# Fitting a minibinder to the toxin RelE

Our target was the addiction module toxin RelE from the Patescibacteria group, or possibly one domain of it. The site was the face of a target helix and its neighbouring loops, which a 68-residue minibinder met with its first and third helices.

The target sequence: MYKVSFYTFSGNVSPIEEYLNSIEESVRAKILTKIHYIKVFGLARDVPDLKKITNTPLWEVRILGKDNIRIFCISLPYKEVKVLHIFAKKKQKTPIKEIKLALSRYQEILARST

The starting binder: SLEERERALVRAMKRLEHMFERGASAAELERAMAEIRRRYGDVPSFPEQSYFGEFILKQARMLDALRQ

Backbone model:
Amino acid sequence: MYKVSFYTFSGNVSPIEEYLNSIEESVRAKILTKIHYIKVFGLARDVPDLKKITNTPLWEVRILGKDNIRIFCISLPYKEVKVLHIFAKKKQKTPIKEIKLALSRYQEILARST
Amino acid sequence: SLEERERALVRAMKRLEHMFERGASAAELERAMAEIRRRYGDVPSFPEQSYFGEFILKQARMLDALRQ
């Protein structure tokens, strides 16, 4: 149903793919399952793991528990979702650096699609 | 209503995913999926949503095999 794509640097290298290749299989399996959920159902669901970050175009997808993973992504036209950043969240800290990175990647994508 | 059953199915599938994220075995997830199919198998969107459920089972079986 939905196309899910990963952010790439201008040289077509994806830091998302590099991250996925660097982590344990069990953590990767959970992330791939969330991506598959998005492929089937998209972002606009009434569920607790998915929220829009206020005053930004970013959606946050959460894998809670000991892994504590966050996936930042955006909705694009024509049923496309682009994954911008994946990271493990440190407890009790607002991930300001990670949000800024995802927003920077969003702006880069907008500039490319003028 | 049909809309209520659709929402219930979506929530059941999400609970299945949460079980997987918390480390449920493939056997536990297979039992949960069988119950979802029993209760919601006649809902028009079930084939599409069961596609997600089967992906979860595939991942869980792979992880169970790695633990042996």

The target helix ran from E25 past A29, T33 and K34 to an aromatic patch of H36, Y37 and F41, with D49 and L64 in loops nearby. Every structure and ranking here was a computed prediction, untested by experiment. At each step a script edited the best design so far, and the variant was compared with that design.

## Along the target helix

We began with F20->T in the binder's first helix, which ranked far lower than the start. The phenylalanine had rested against target A29, K30 and T33, and with threonine the binder could not be placed reliably. A small, polar side chain probably could not cover that surface.

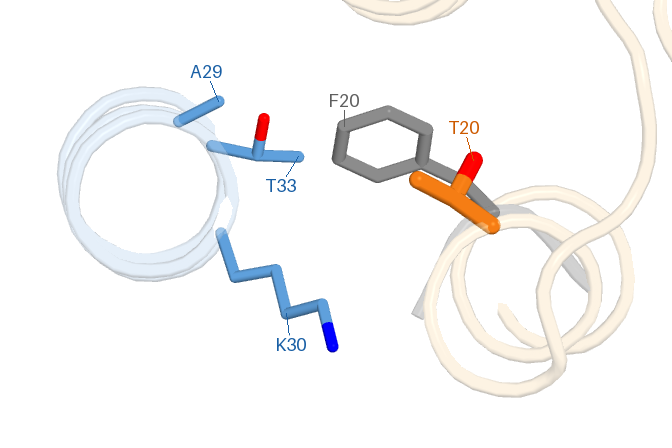
Binder F20->T laid onto the earlier pose, with the old side chain gray, the new one orange, and target A29, K30 and T33 blue. Dashes in these pictures mark polar contacts in a single prediction; the discussion ignores those that don't recur across predictions.

I56->T, in the binder's third helix, also ranked far lower. The isoleucine had only grazed target T33, so its contacts hardly explained why the predicted complex became uncertain. It may have supported the binder's own helix packing.

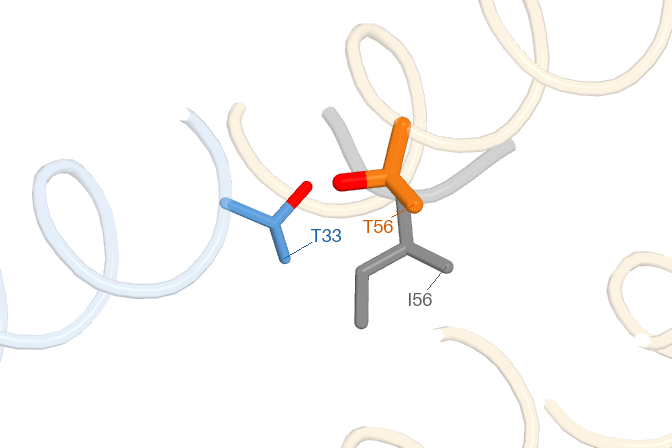
Binder I56->T laid onto the earlier pose, beside target T33.

Next came F52->W on the same binder helix, and it ranked lower. Phenylalanine had touched target T33, H36, Y37 and F41; tryptophan kept the aromatic partners but lost T33. Binder E17 lost T33 too, while binder H18 gained target L64 and binder Y51 gained target V40. The larger ring seemed to shift the fit.

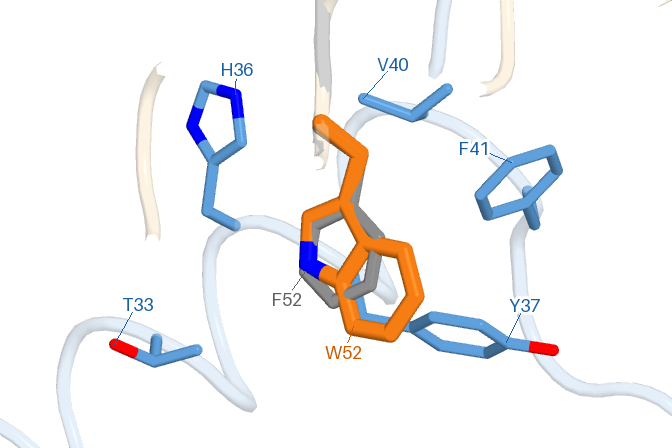
Binder F52->W with target T33, H36, Y37, V40 and F41.

Pairing A8->E with F55->I gave a binder that ranked far lower. A8, in the first helix, had made no lasting target contact, whereas F55, in the third, had lain against target L32, T33 and H36. No dependable arrangement emerged. The lost ring was the likelier cause, though this step could not separate the replacements.

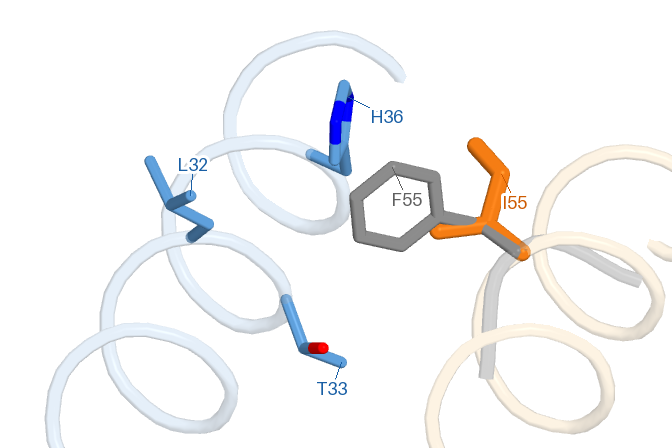
Binder F55->I with target L32, T33 and H36.

With F52->D, the binder ranked far lower. A short, charged side chain now replaced the ring that had faced the target's aromatic patch, and the docking became uncertain. Burying a carboxylate there would probably cost hydration and return little packing.

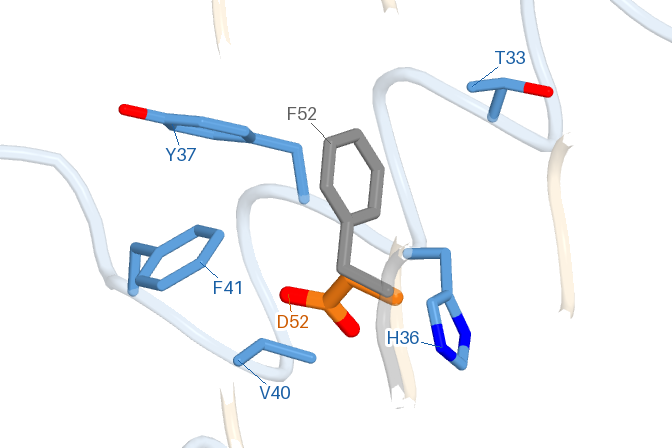
Binder F52->D laid onto the earlier pose, with target T33, H36, Y37, V40 and F41.

## Around target K34 and A29

The next step combined binder E21->W and E48->I, and ranked lower. E21, in the first helix, had formed a salt bridge with target K34 and a backbone hydrogen bond with K30; tryptophan instead leaned on target K30 and I63. In the third helix, I48 settled against target V40, which the glutamate had only brushed. Binder Y51 also reached V40, but binder E17 lost target T33 and binder F52 lost target H36. The added packing apparently did not repay the losses.

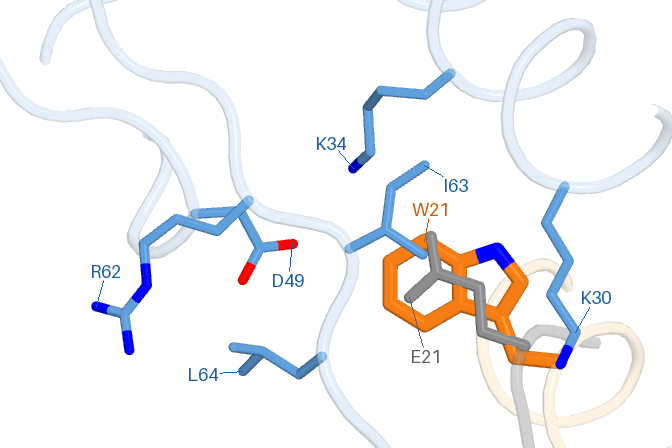
Binder E21->W with target K30, K34, D49, I63 and L64.

Shortening an acid in the binder's first helix, E17->D, lowered the ranking. Aspartate kept the salt bridge to target K34 and remained near the like-charged D49, but no longer packed against T33 and K34. Although binder E21 gained a hydrogen bond to the backbone of target L64, the missing methylene seemed to matter more.

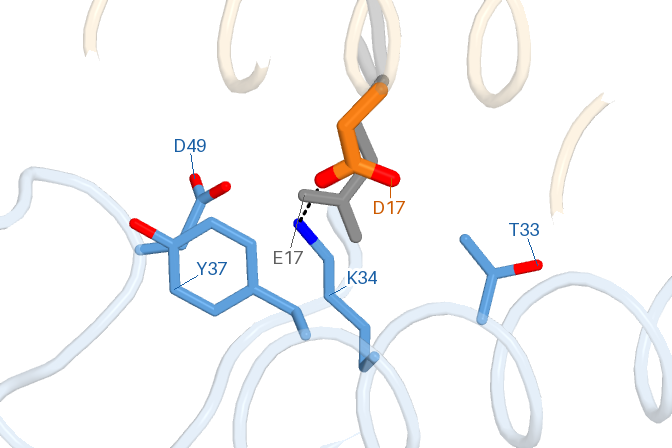
Binder E17->D with target T33, K34, Y37 and D49.

Binder replacements K14->E and I56->E together ranked far lower. K14, in the first helix, had lain on target Y37 and paired with D49, while I56 had skimmed target T33. The variant had no trustworthy placement. Repulsion from D49, a charge in the binder's core, or both could have been responsible.

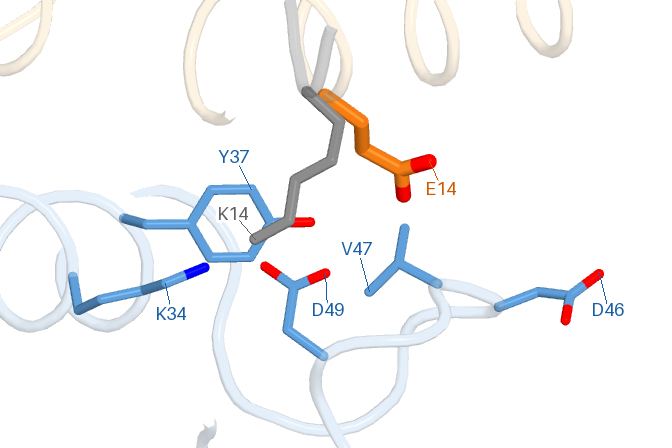
Binder K14->E laid onto the earlier pose, with target K34, Y37, D46, V47 and D49.

Then came binder F20->Y with Q49->M, which ranked far lower as well. F20 had covered target A29, K30 and T33, and Q49, in the third helix, had met target F41. The new complex was too uncertain to tell whether the added hydroxyl or the methionine was at fault.

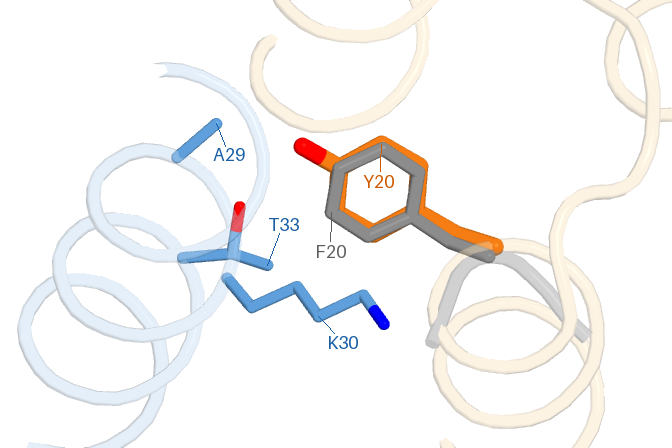
Binder F20->Y with target A29, K30 and T33.

Q59->Y, in the binder's third helix, sent the ranking far lower. Glutamine had sat against target A29, and tyrosine left the binder without a clear position. Perhaps the rigid ring needed more room than there was.

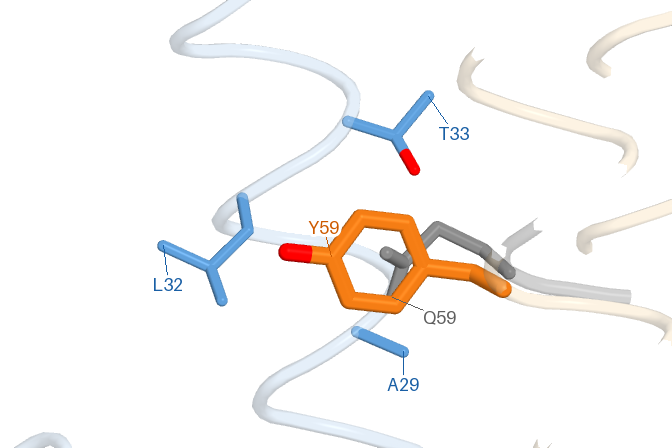
Binder Q59->Y with target A29, L32 and T33.

Binder E17->D returned alongside F55->L, and the pair ranked far lower. The original residues had between them touched target L32, T33, K34 and H36; the new contacts could not be assigned reliably. Because E17->D alone had cost less, the leucine probably added to the damage. The start was still the best design so far.

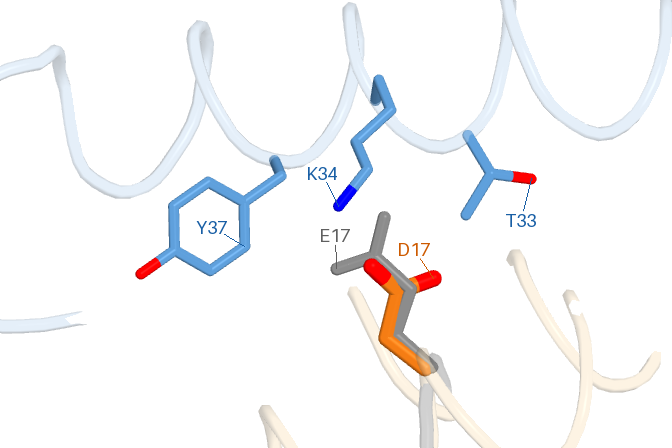
Binder E17->D laid onto the earlier pose, with target T33, K34 and Y37.

## Beside target H36 and Y37

Binder K14->R ranked higher and became the best design so far. Like lysine, arginine lay against target Y37 and formed a salt bridge with D49, but its charge was no longer close to target K34. Relief of that repulsion was a plausible reason for the gain.

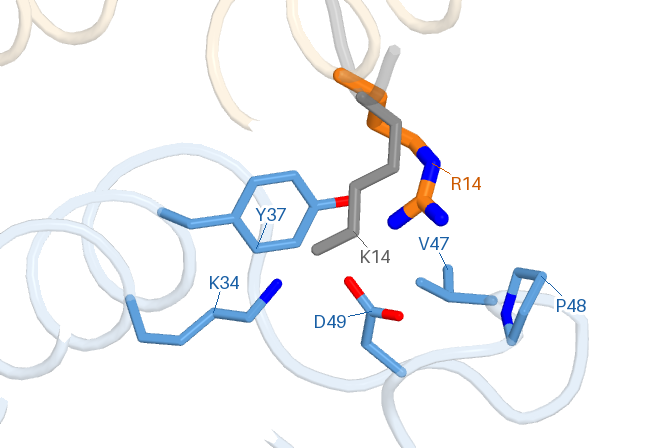
Binder K14->R with target K34, Y37, V47, P48 and D49.

With R14 carried forward, binder F55->I on its own ranked far lower. Isoleucine held on to target H36 but lost L32 and T33. Packing also disappeared between binder E17 and target K34, binder F52 and target H36, and binder Q59 and target A29. New contacts from binder E21 to target I63 and L64, and from binder E48 to target V40, evidently did not compensate.

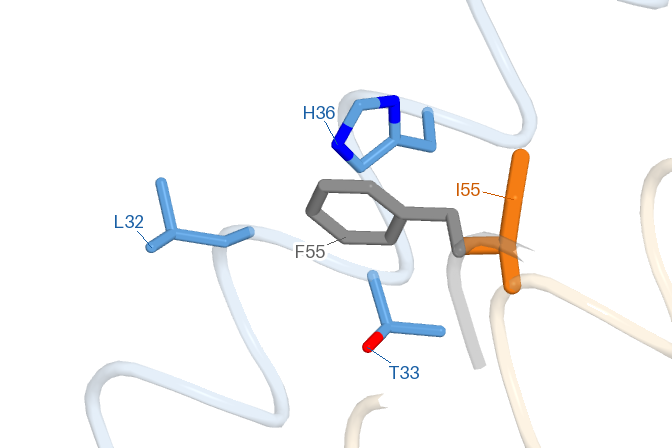
Binder F55->I with target L32, T33 and H36.

What about F55->L? That binder ranked far lower too, and no convincing complex replaced the ring's contacts with target L32, T33 and H36. Leucine suits helices well, so isoleucine's branching near the backbone was unlikely to have been the whole problem.

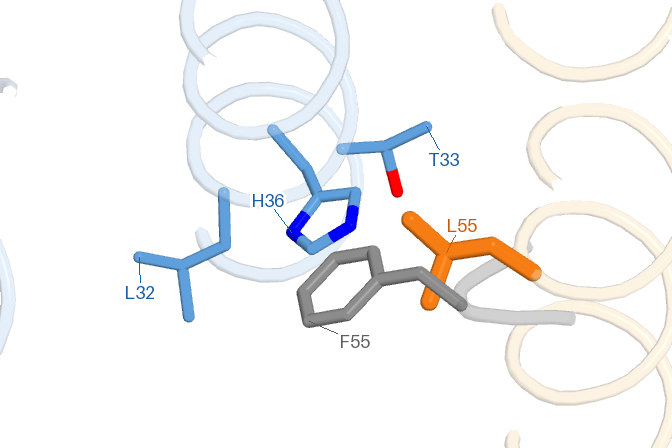
Binder F55->L with target L32, T33 and H36.

F55->T likewise ranked far lower. With small, polar threonine facing the same target residues, the binder's placement was unresolved. Taken together, these replacements suggested that the position needed the reach and flat face of a ring.

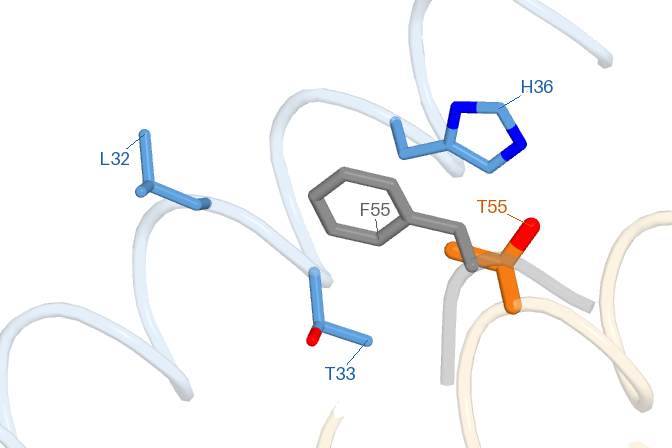
Binder F55->T with target L32, T33 and H36.

## Between the target helix and the D49 loop

Back on the binder's first helix, E17->A ranked lower. Alanine removed a negative charge near target D49, but it also gave up the salt bridge to K34 and the packing on T33 and K34, leaving no persistent contact. It was presumably too short to reach.

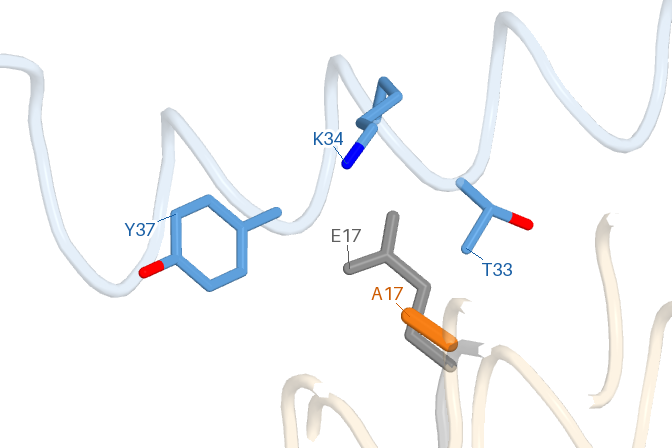
Binder E17->A with target T33, K34 and Y37.

The following step joined M13->F and R14->L in that helix; it ranked higher, and both were kept. Binder position 13 only brushed target F41, before and after. Leucine gave up arginine's salt bridge but nestled against target Y37, V47 and D49, while binder Y51 lost target M1. Nonpolar packing may have outweighed the charge pair, although neither replacement was tested alone.

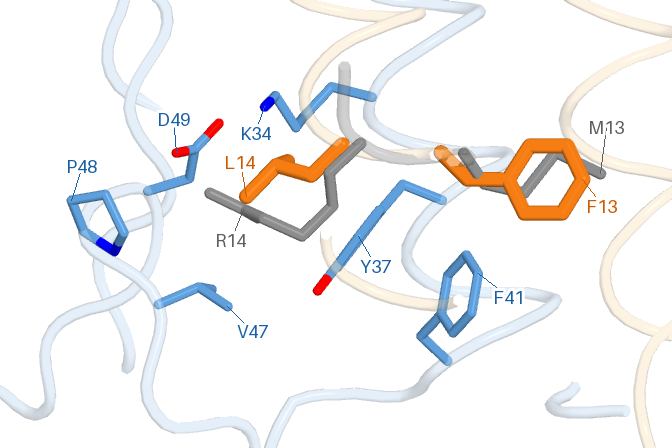
Binder R14->L and M13->F with target K34, Y37, F41, V47 and D49.

From there, binder L14->Y with E48->D ranked far lower. Tyrosine lay along target V47, P48 and D49 and hydrogen-bonded to D49, but lost Y37. The shorter acid at binder position 48 let go of target M1 and scarcely reached V40, while binder Y51 picked up target M1 and H36. Losing Y37 may have mattered, but the aspartate could also have been to blame.

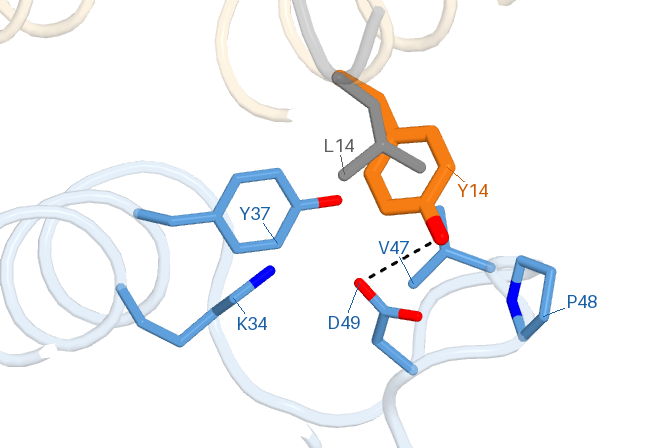
Binder L14->Y with target K34, Y37, V47, P48 and D49.

Binder E17->L ranked higher than the best design so far and was kept. Leucine preserved the packing against target T33 and K34, added Y37, and removed the charge near D49, at the price of the K34 salt bridge. Binder E21 and R22 gained contacts with target L64, while binder F52 lost target V40 and binder Q59 lost target A29. Set beside aspartate and alanine, this suggested that nonpolar reach counted for more here than charge.

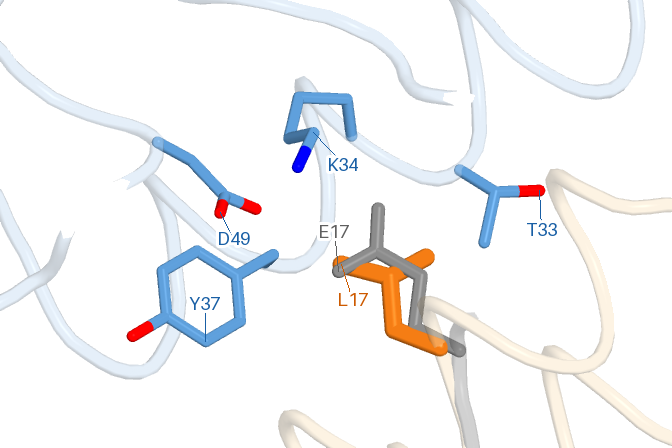
Binder E17->L with target T33, K34, Y37 and D49.

## The interface as a whole

That step gave the best design overall, which carried M13->F, K14->L and E17->L relative to the start. It ranked far higher than the starting binder, and its interface was predicted with confidence.

Its sequence: SLEERERALVRAFLRLLHMFERGASAAELERAMAEIRRRYGDVPSFPEQSYFGEFILKQARMLDALRQ

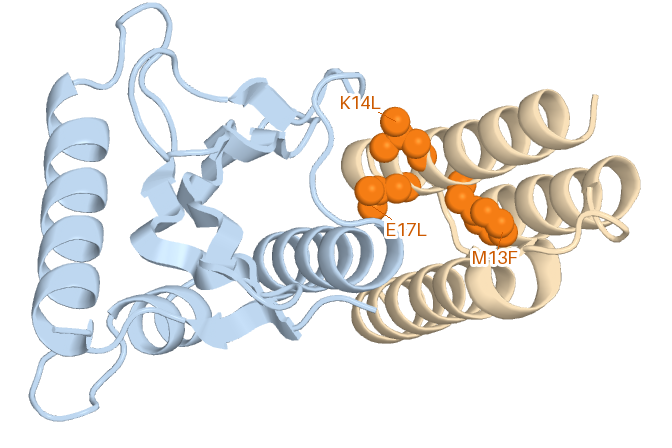
The final complex, with the target pale blue, the binder pale orange, and side chains that differ from the start as orange spheres.

So what did this target want? On the binder's first helix, the predictions favored medium-sized nonpolar side chains around target Y37: leucine at 17, and leucine at 14 in company with phenylalanine at 13. Polar contacts remained beside them, with binder H18 hydrogen-bonded to target D49 and binder E21 paired with target K34.

Along the target helix, the predictions favored keeping phenylalanine at binder positions 20, 52 and 55. In the final complex, F20 covered target A29, K30 and T33, F52 met target H36, Y37 and F41, and F55 lay against target T33 and H36. Binder I56 and Q59 were also better left alone, despite their modest contacts.

The changes to avoid, by these predictions, were shrinking those rings, putting tryptophan at 52 or tyrosine at 59, making 56 polar, and shortening the side chain at 17. Even replacements that added contacts often ranked lower, so the favored binder was one that filled the space around target Y37 while keeping its phenylalanines seated on the helix.